# Side-chain swaps in a minibinder against a putative zinc-binding protein

A leucine at the start of a helix is the most distinctive residue of this site on a putative zinc-binding protein from Colwelliaceae. The starting design, a 66-residue minibinder, gathered side chains from its first and third helices around that leucine and reached aspartates on another target helix with arginines. All structures and binding outcomes here were predicted computationally, not measured.

Target sequence: MKNNKPLVFSCSGCSHLATMANDIALTLDSDGIAEMSCISWLMAASDEKIKAKCLGRKVILIEGCGDSCSQDCLIKAGVNIDAHFNISDLGFIARSASDGSLQENSIAMAHVYAELSRLGLSTT

Starting design: MSAEEILEEATEAVEYMLGPGTEKSRRVIEMVKEMLEEFEKEGLSEEEMYEKARRRVGRMIVKALN

Predicted structure:
Amino acid sequence: MKNNKPLVFSCSGCSHLATMANDIALTLDSDGIAEMSCISWLMAASDEKIKAKCLGRKVILIEGCGDSCSQDCLIKAGVNIDAHFNISDLGFIARSASDGSLQENSIAMAHVYAELSRLGLSTT
Amino acid sequence: MSAEEILEEATEAVEYMLGPGTEKSRRVIEMVKEMLEEFEKEGLSEEEMYEKARRRVGRMIVKALN
């Protein structure tokens, strides 16, 4: 039996929205809700390795930069994304990675946690 | 950004999400103060403190909303 945690991937972009996505993924991993996988691994891995990694696992994708290469990599490998979040959909204006705010991050994190709970992908 | 400035920003975020003057807001703000004191004791730079605060305050707010 494989492990029962979802995998979470985040965006590798330069904006503070990408930083927020990464922060949320790290927090999910720290809480034991999901296992965060390295984004550089995802970008370098073959389709077969990506598919094998995700086999039998729920997949969470958190993006900060609109159309993203993380989504493209997963779709190309034939991986179903069970929960897909784009932080820009919350209405934030993209700024540099150092310009993130605690309020924006808190709003985004609360949204992701609530939606994962609704989807049955979170134990907390 | 100094610990005082981080506390001000965190307070604004907490009050926005949990309501100004609520018991939940007061509790979370106190937790933030304690967290920042621990970061300073650990010798974290201001940049490290803000990065950790960003994640931890968000988590505290999420837990308080439940």
């Amino acid at each position: 039996m494989k492990n029962n945690k979802p995998l979470v991937f985040s965006c590798s972009g330069c904006s503070h929205l990408a930083t927020m996505a990464n922060d949320i993924a790290l927090t999910l991993d720290s809480d034991g809700i999901a296992e965060m996988s390295c984004i550089s691994w995802l970008m370098a891995a073959s389709d077969e390795k990506i598919k094998a990694k995700c086999l039998g696992r729920k997949v969470i994708l958190i993006e900060g930069c609109g159309d993203s290469c993380s989504q493209d990599c997963l779709i190309k490998a034939g991986v179903n994304i069970d929960a897909h979040f784009n932080i820009s959909d919350l209405g934030f204006i993209a700024r540099s990675a150092s310009d993130g705010s605690l309020q924006e991050n808190s709003i985004a994190m609360a949204h992701v946690y609530a939606e994962l709970s609704r989807l049955g992908l979170s134990t907390t | 950004m100094s610990a005082e400035e981080i506390l001000e920003e965190a307070t604004e975020a907490v009050e926005y999400m949990l309501g100004p003057g609520t018991e939940k807001s007061r509790r979370v703000i106190e937790m933030v103060k304690e967290m920042l004191e621990e970061f300073e004791k650990e010798g974290l730079s201001e940049e490290e403190m803000y990065e950790k605060a960003r994640r931890r305050v968000g988590r505290m707010i999420v837990k308080a909303l439940n």

Each trial modified the best design so far, and every swap refers to a binder residue.

## Helix 3 and the acidic patch

Trial 1 combined R55->K, V57->I and R59->I in helix 3. The arginines had formed salt bridges with target D23 and D31, respectively, while V57 grazed target S106. The predicted effect was strongly negative. The binder could not be placed reliably, possibly because both salt bridges were disturbed, although no swap was isolated.

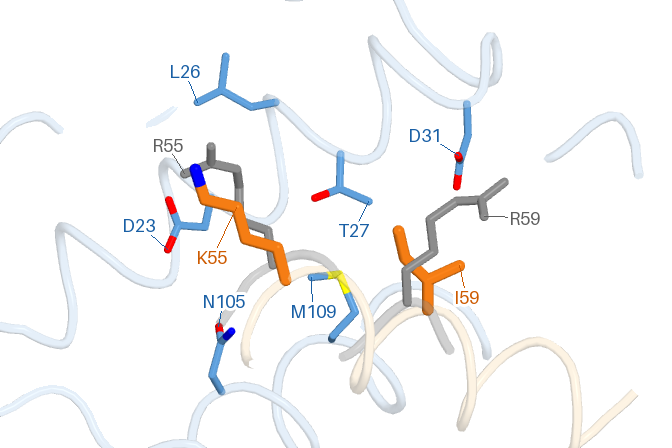
R55->K and R59->I near target D23, L26, T27 and D31, with old side chains gray, new ones orange and target residues blue. These views use one predicted model apiece and draw its polar contacts as dashes; the discussion ignores those that don't recur across predictions.

Trial 2 made L65->V at the end of helix 3, where the leucine had brushed target A110. The variant underperformed in silico. Valine made no lasting contact, and binder A13 and M17 lost their packing against target L102 and S106, respectively. Binder Y50 and V57 gained contacts with L102, suggesting that the binder had shifted.

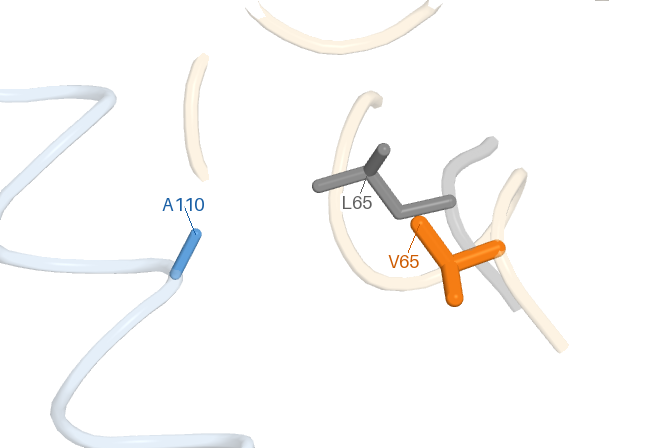
L65->V beside target A110.

In trial 3, G58->I replaced a helix 3 glycine in faint contact with target S106 and M109. The swap was predicted to be deleterious. No dependable binding mode emerged, perhaps because a bulky, branched side chain did not fit between the helices.

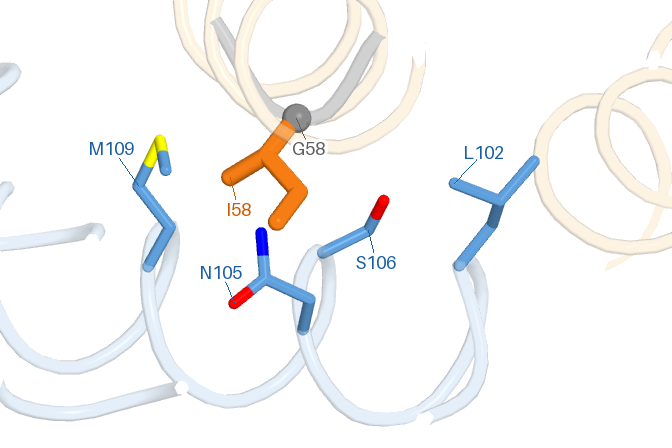
G58->I laid onto the earlier design's pose, near target L102, N105, S106 and M109.

## Helix 1 and target L102 and Q103

Trial 4 paired Y16->S with V57->Y. The helix 1 tyrosine had rested against target Q103 and I107, and the valine had skimmed target S106. The pair came out far behind in the prediction. The complex was poorly defined, which could reflect lost aromatic packing, crowding at position 57, or both.

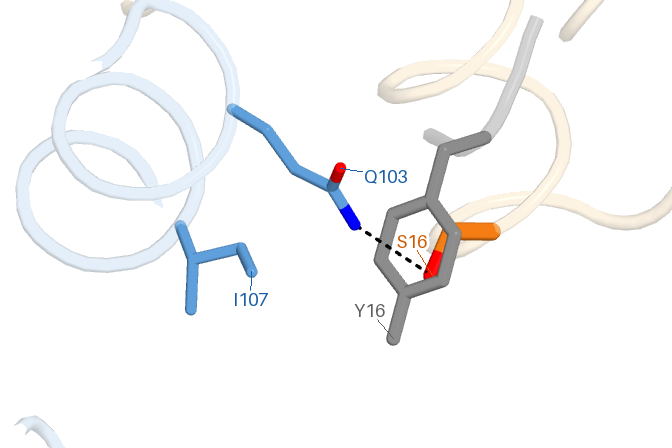
Y16->S beside target Q103 and I107.

Trial 5 introduced I6->L and A13->L in helix 1. I6 had only grazed target L102, whereas A13 sat against target L102 and Q103. The predicted effect was negative. Both leucines kept those contacts and helix 3 gained some, but binder E9 lost its hydrogen bond to L102, and binder Y16 its packing against target Q103 and I107. Extra bulk at position 13 may have displaced helix 1.

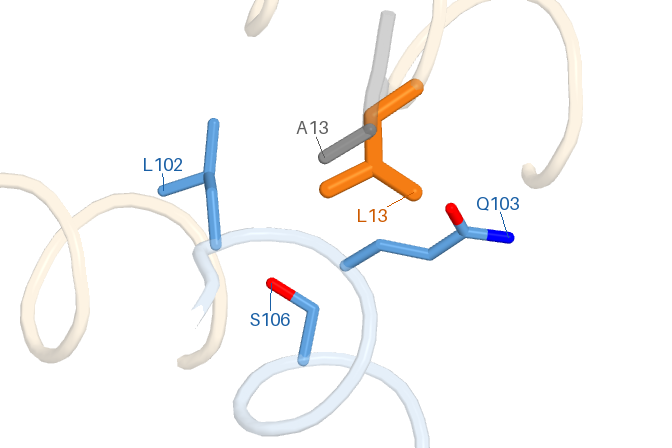
A13->L near target L102, Q103 and S106.

In trial 6, E9->Y replaced the glutamate that hydrogen-bonded to the target L102 backbone, and L65->A shortened the leucine near target A110. This variant underperformed badly in silico. Its placement was uncertain, plausibly in part because a tyrosine could not reproduce the backbone interaction.

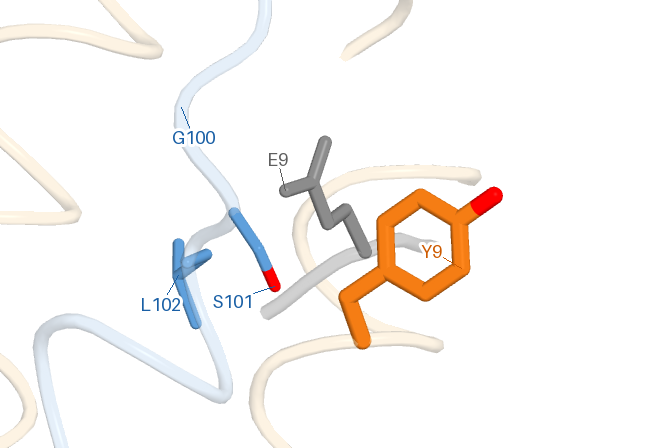
E9->Y beside target G100, S101 and L102.

## The arginines at target D23

Trial 7 combined R54->H and K63->N in helix 3. R54 had formed a salt bridge with target D23, lain against target L102 and N105, and hydrogen-bonded to N105 through its backbone. K63 had marginal contact with target D31. The combination was predicted to be strongly deleterious. No reliable complex emerged, and histidine, shorter and mostly uncharged, was probably a poor partner for D23.

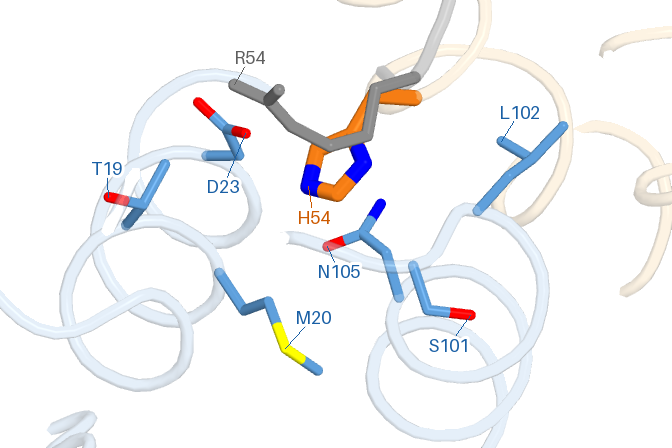
R54->H near target T19, D23, L102 and N105.

Trial 8 tested R55->E alone, reversing the charge of a residue that paired with target D23 and leaned on target L26. It came out far behind in the prediction. The binder had no well-defined position, consistent with repulsion between the new glutamate and D23.

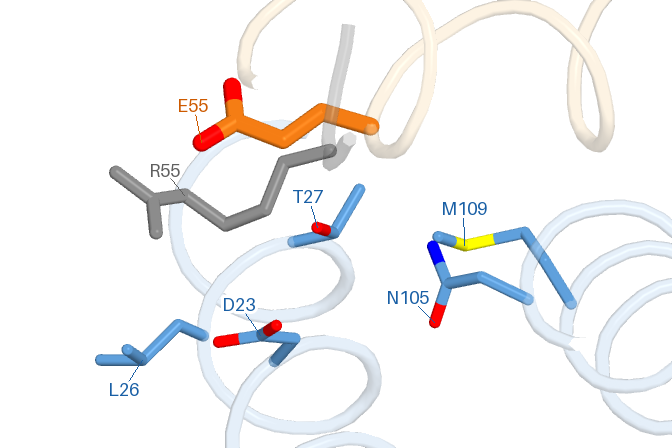
R55->E near target D23, L26 and T27.

Trial 9 made the single swap R54->S, removing the other arginine at target D23, which also touched target L102 and N105. The predicted effect was strongly negative. The docking became uncertain, suggesting that binder R55 could not make up for its neighbor's lost charge and reach.

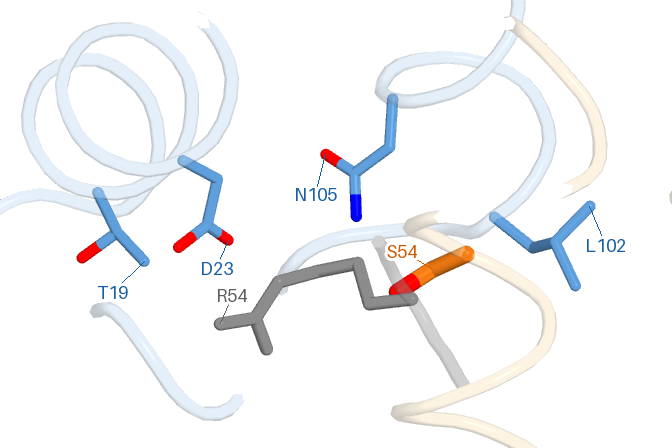
R54->S among target T19, D23, L102 and N105.

## The target G100–S101 loop and its surroundings

Trial 10 paired E9->D with Y50->W. Both original residues had touched target L102, with E9 hydrogen-bonding to its backbone and Y50, in helix 3, to that of target G100. The pair outperformed the starting design in silico and was carried forward. Aspartate preserved its hydrogen bond, while tryptophan exchanged the bond to G100 for packing across target G100, S101 and L102. Binder V57 gained contact with L102, and binder R54 shifted its packing from target N105 to D23. The broader ring may have covered the loop better, but neither swap was tested alone.

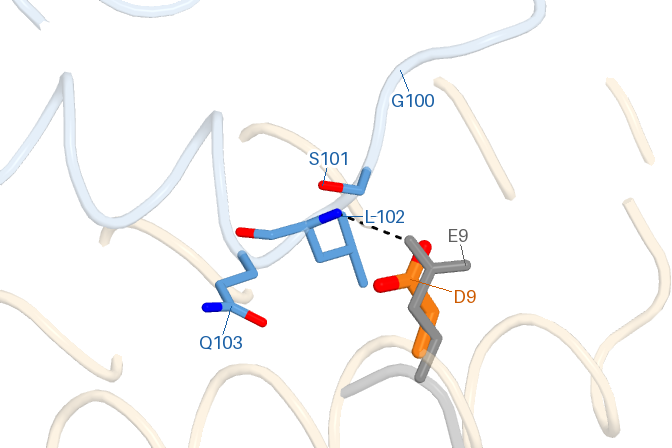
E9->D beside target G100, S101, L102 and Q103.

Trial 11 brought together A13->I, A53->V and R54->T. A13 had contacted target L102 and Q103, A53 had brushed L102, and R54 had touched target T19 and L102 while pairing with D23. The variant fell far behind the best design so far in the prediction. No trustworthy arrangement was found. Losing the arginine was a likely cause, though enlarging the alanines may have added crowding.

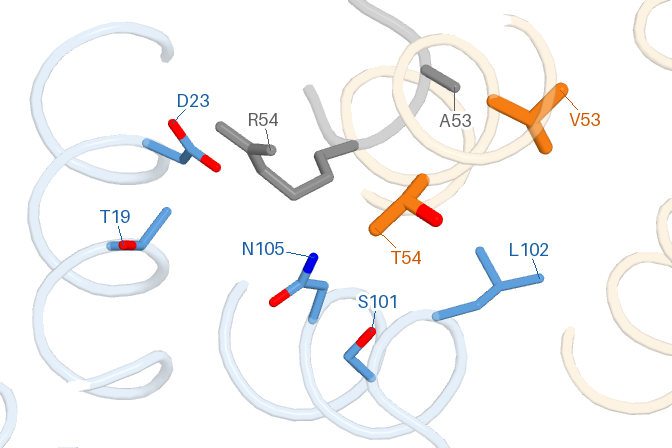
R54->T and A53->V near target T19, D23, L102 and N105.

## Helix 3 across the target's paired helices

Trial 12 made R54->Y, I61->N and V62->F. R54 had bridged to target D23, I61 had grazed target S106, and V62 had nestled among target M109, A110 and Y113. The set was predicted to be highly deleterious. The binding mode was unresolved, as with every other replacement of R54, and phenylalanine may also have been too large for the valine's niche.

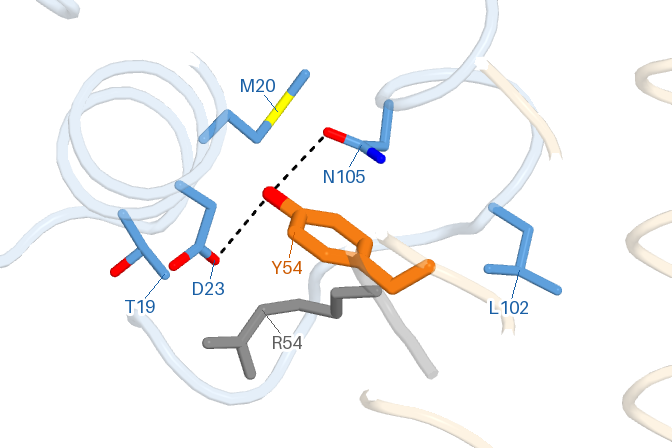
R54->Y near target T19, M20, D23 and N105.

In trial 13, R55->S removed the arginine lying against target D23 and L26. The predicted effect was negative. Serine made only glancing contacts with target D23, T27, N105 and M109, so the missing salt bridge and packing probably explained the decline.

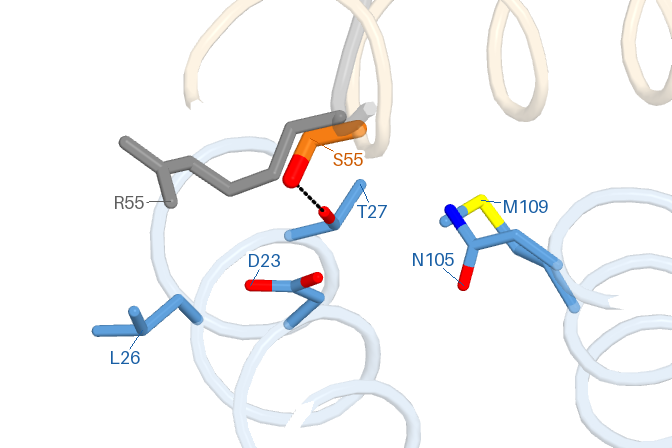
R55->S near target D23, L26, T27, N105 and M109.

Trial 14 applied G58->P to the glycine lightly touching target S106 and M109. It came out ahead in the prediction and became the best design so far. Proline fitted against target N105, S106 and M109, while binder R54 lost its packing with target L102. Although proline often disrupts helices, its compact ring apparently filled a space that had not suited isoleucine.

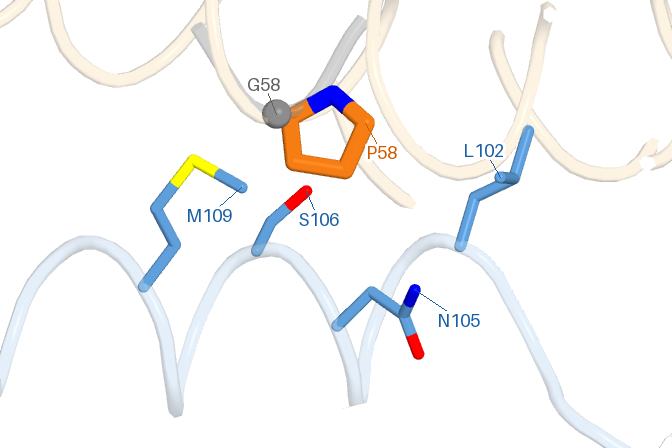
G58->P among target L102, N105, S106 and M109.

Trial 15 combined V14->I, Y16->F and R55->K. V14 had no persistent target contact, Y16 lay against target Q103 and I107, and R55 engaged target D23 and L26. The variant underperformed in silico. I14 remained off the interface and F16 kept the ring's contacts, but lysine, while still touching D23, lost the salt bridge and the L26 contact. Positive charge alone may therefore be insufficient here.

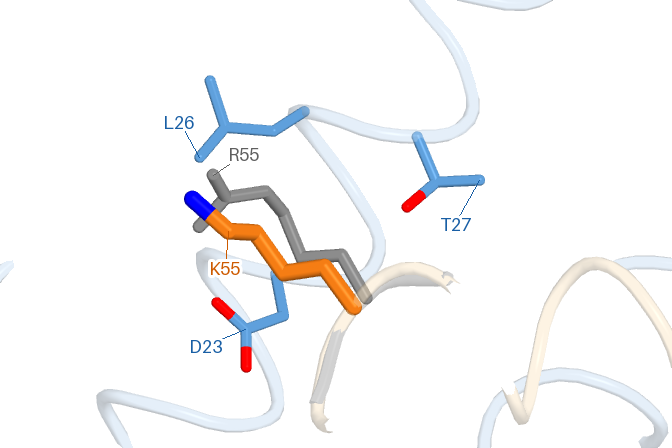
R55->K beside target D23, L26 and T27.

## The periphery and the target S106–Y113 surface

Trial 16 made R26->L in helix 2, with M49->K and K63->T in helix 3. None of these residues consistently touched the target in the best design so far. The swaps were predicted to be beneficial, and all were carried forward. The new residues also stayed off the target, so contacts did not explain the gain.

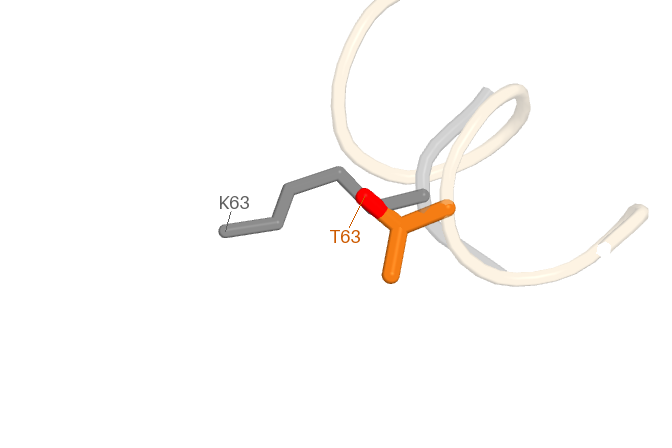
K63->T, with no target residue close enough to be drawn.

Trial 17 paired P58->R with V62->L. The proline had contacted target N105, S106 and M109, and the valine target M109, A110 and Y113. The predicted effect was strongly negative. The binder could not be positioned with confidence, suggesting that one or both larger side chains overfilled this face.

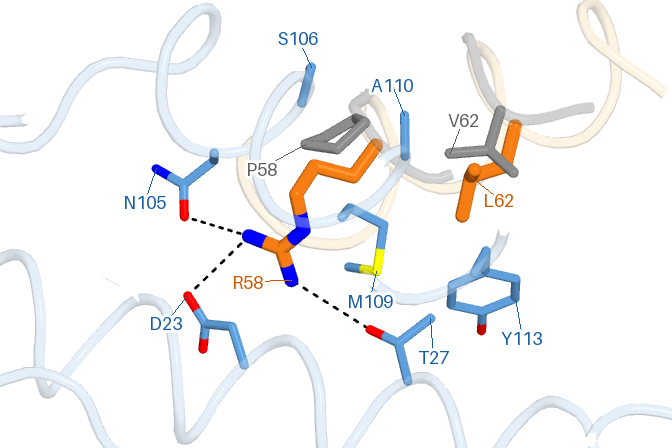
P58->R and V62->L near target N105, S106, M109, A110 and Y113.

## Helix 1 beside target Q103

In trial 18, E12->Q removed the charge from a helix 1 residue that skimmed target Q103. The swap was predicted to be neutral and was not kept. Glutamine made the same faint contact, so this charge probably mattered little.

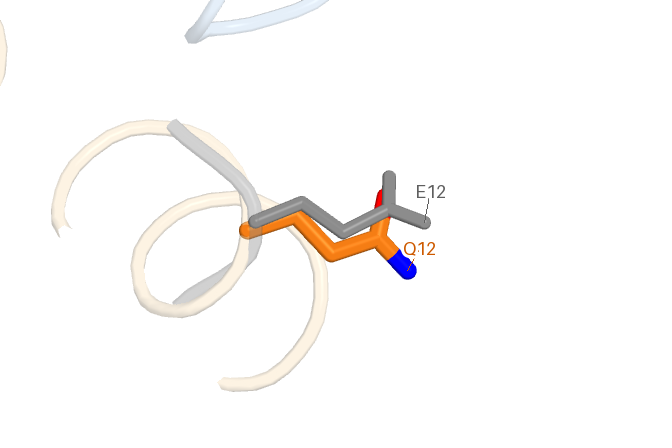
E12->Q, with no target residue near enough to be shown.

Trial 19 combined Y16->F, at the ring touching target Q103 and I107, with I61->V, at a helix 3 residue grazing target S106. The variant came out about level in the prediction and was not adopted. Both positions retained their contacts, suggesting that the tyrosine hydroxyl was dispensable and making Y16->F a less likely cause of the decline in trial 15.

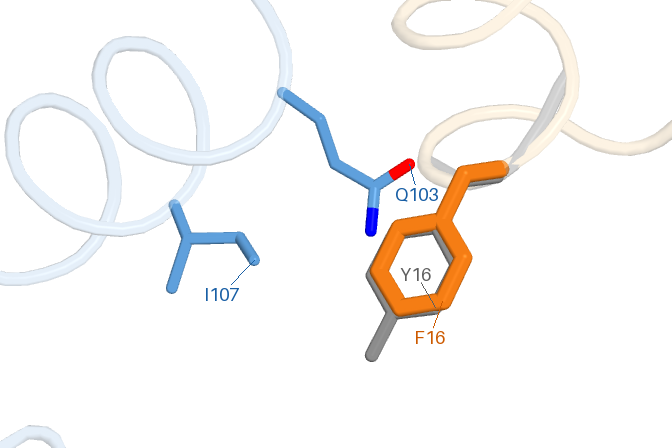
Y16->F beside target Q103 and I107.

## The whole interface

The best design overall came from trial 16 and far outperformed the start in silico. It carried E9->D, R26->L, M49->K, Y50->W, G58->P and K63->T.

Final design: MSAEEILEDATEAVEYMLGPGTEKSLRVIEMVKEMLEEFEKEGLSEEEKWEKARRRVPRMIVTALN

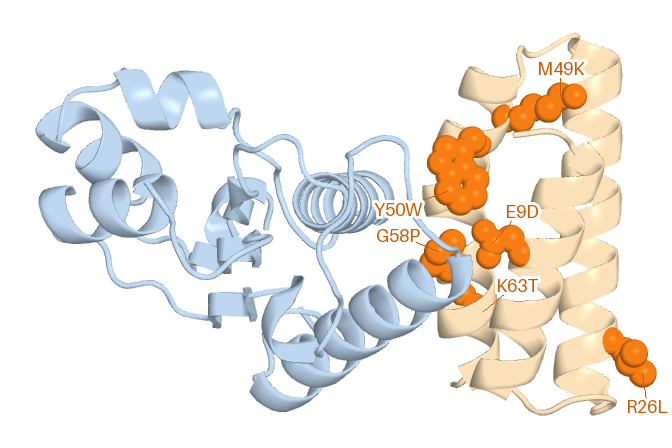
The final complex, with the target pale blue, the binder pale orange and side chains that differ from the start as orange spheres.

The predictions favored arginines at binder positions 54 and 55, both paired with target D23. Binder R59 added a salt bridge to target D31, though its contribution was never isolated. Around target L102 and the preceding loop, the favored design had a carboxylate at binder position 9 to accept a backbone hydrogen bond, tryptophan at 50 and small residues at 13 and 57. An aromatic ring at 16 and the untested methionine at 17 covered target I107. Against target N105 through Y113, the preference was for compact nonpolar side chains, with proline at 58 and valine at 62.

The predictions argued against replacing either arginine at target D23, placing a negative charge at binder position 55, shortening binder L65 or putting a bulky residue at 58. Larger side chains at 13, 57 and 62 were also disfavored, although they were tried only alongside other swaps.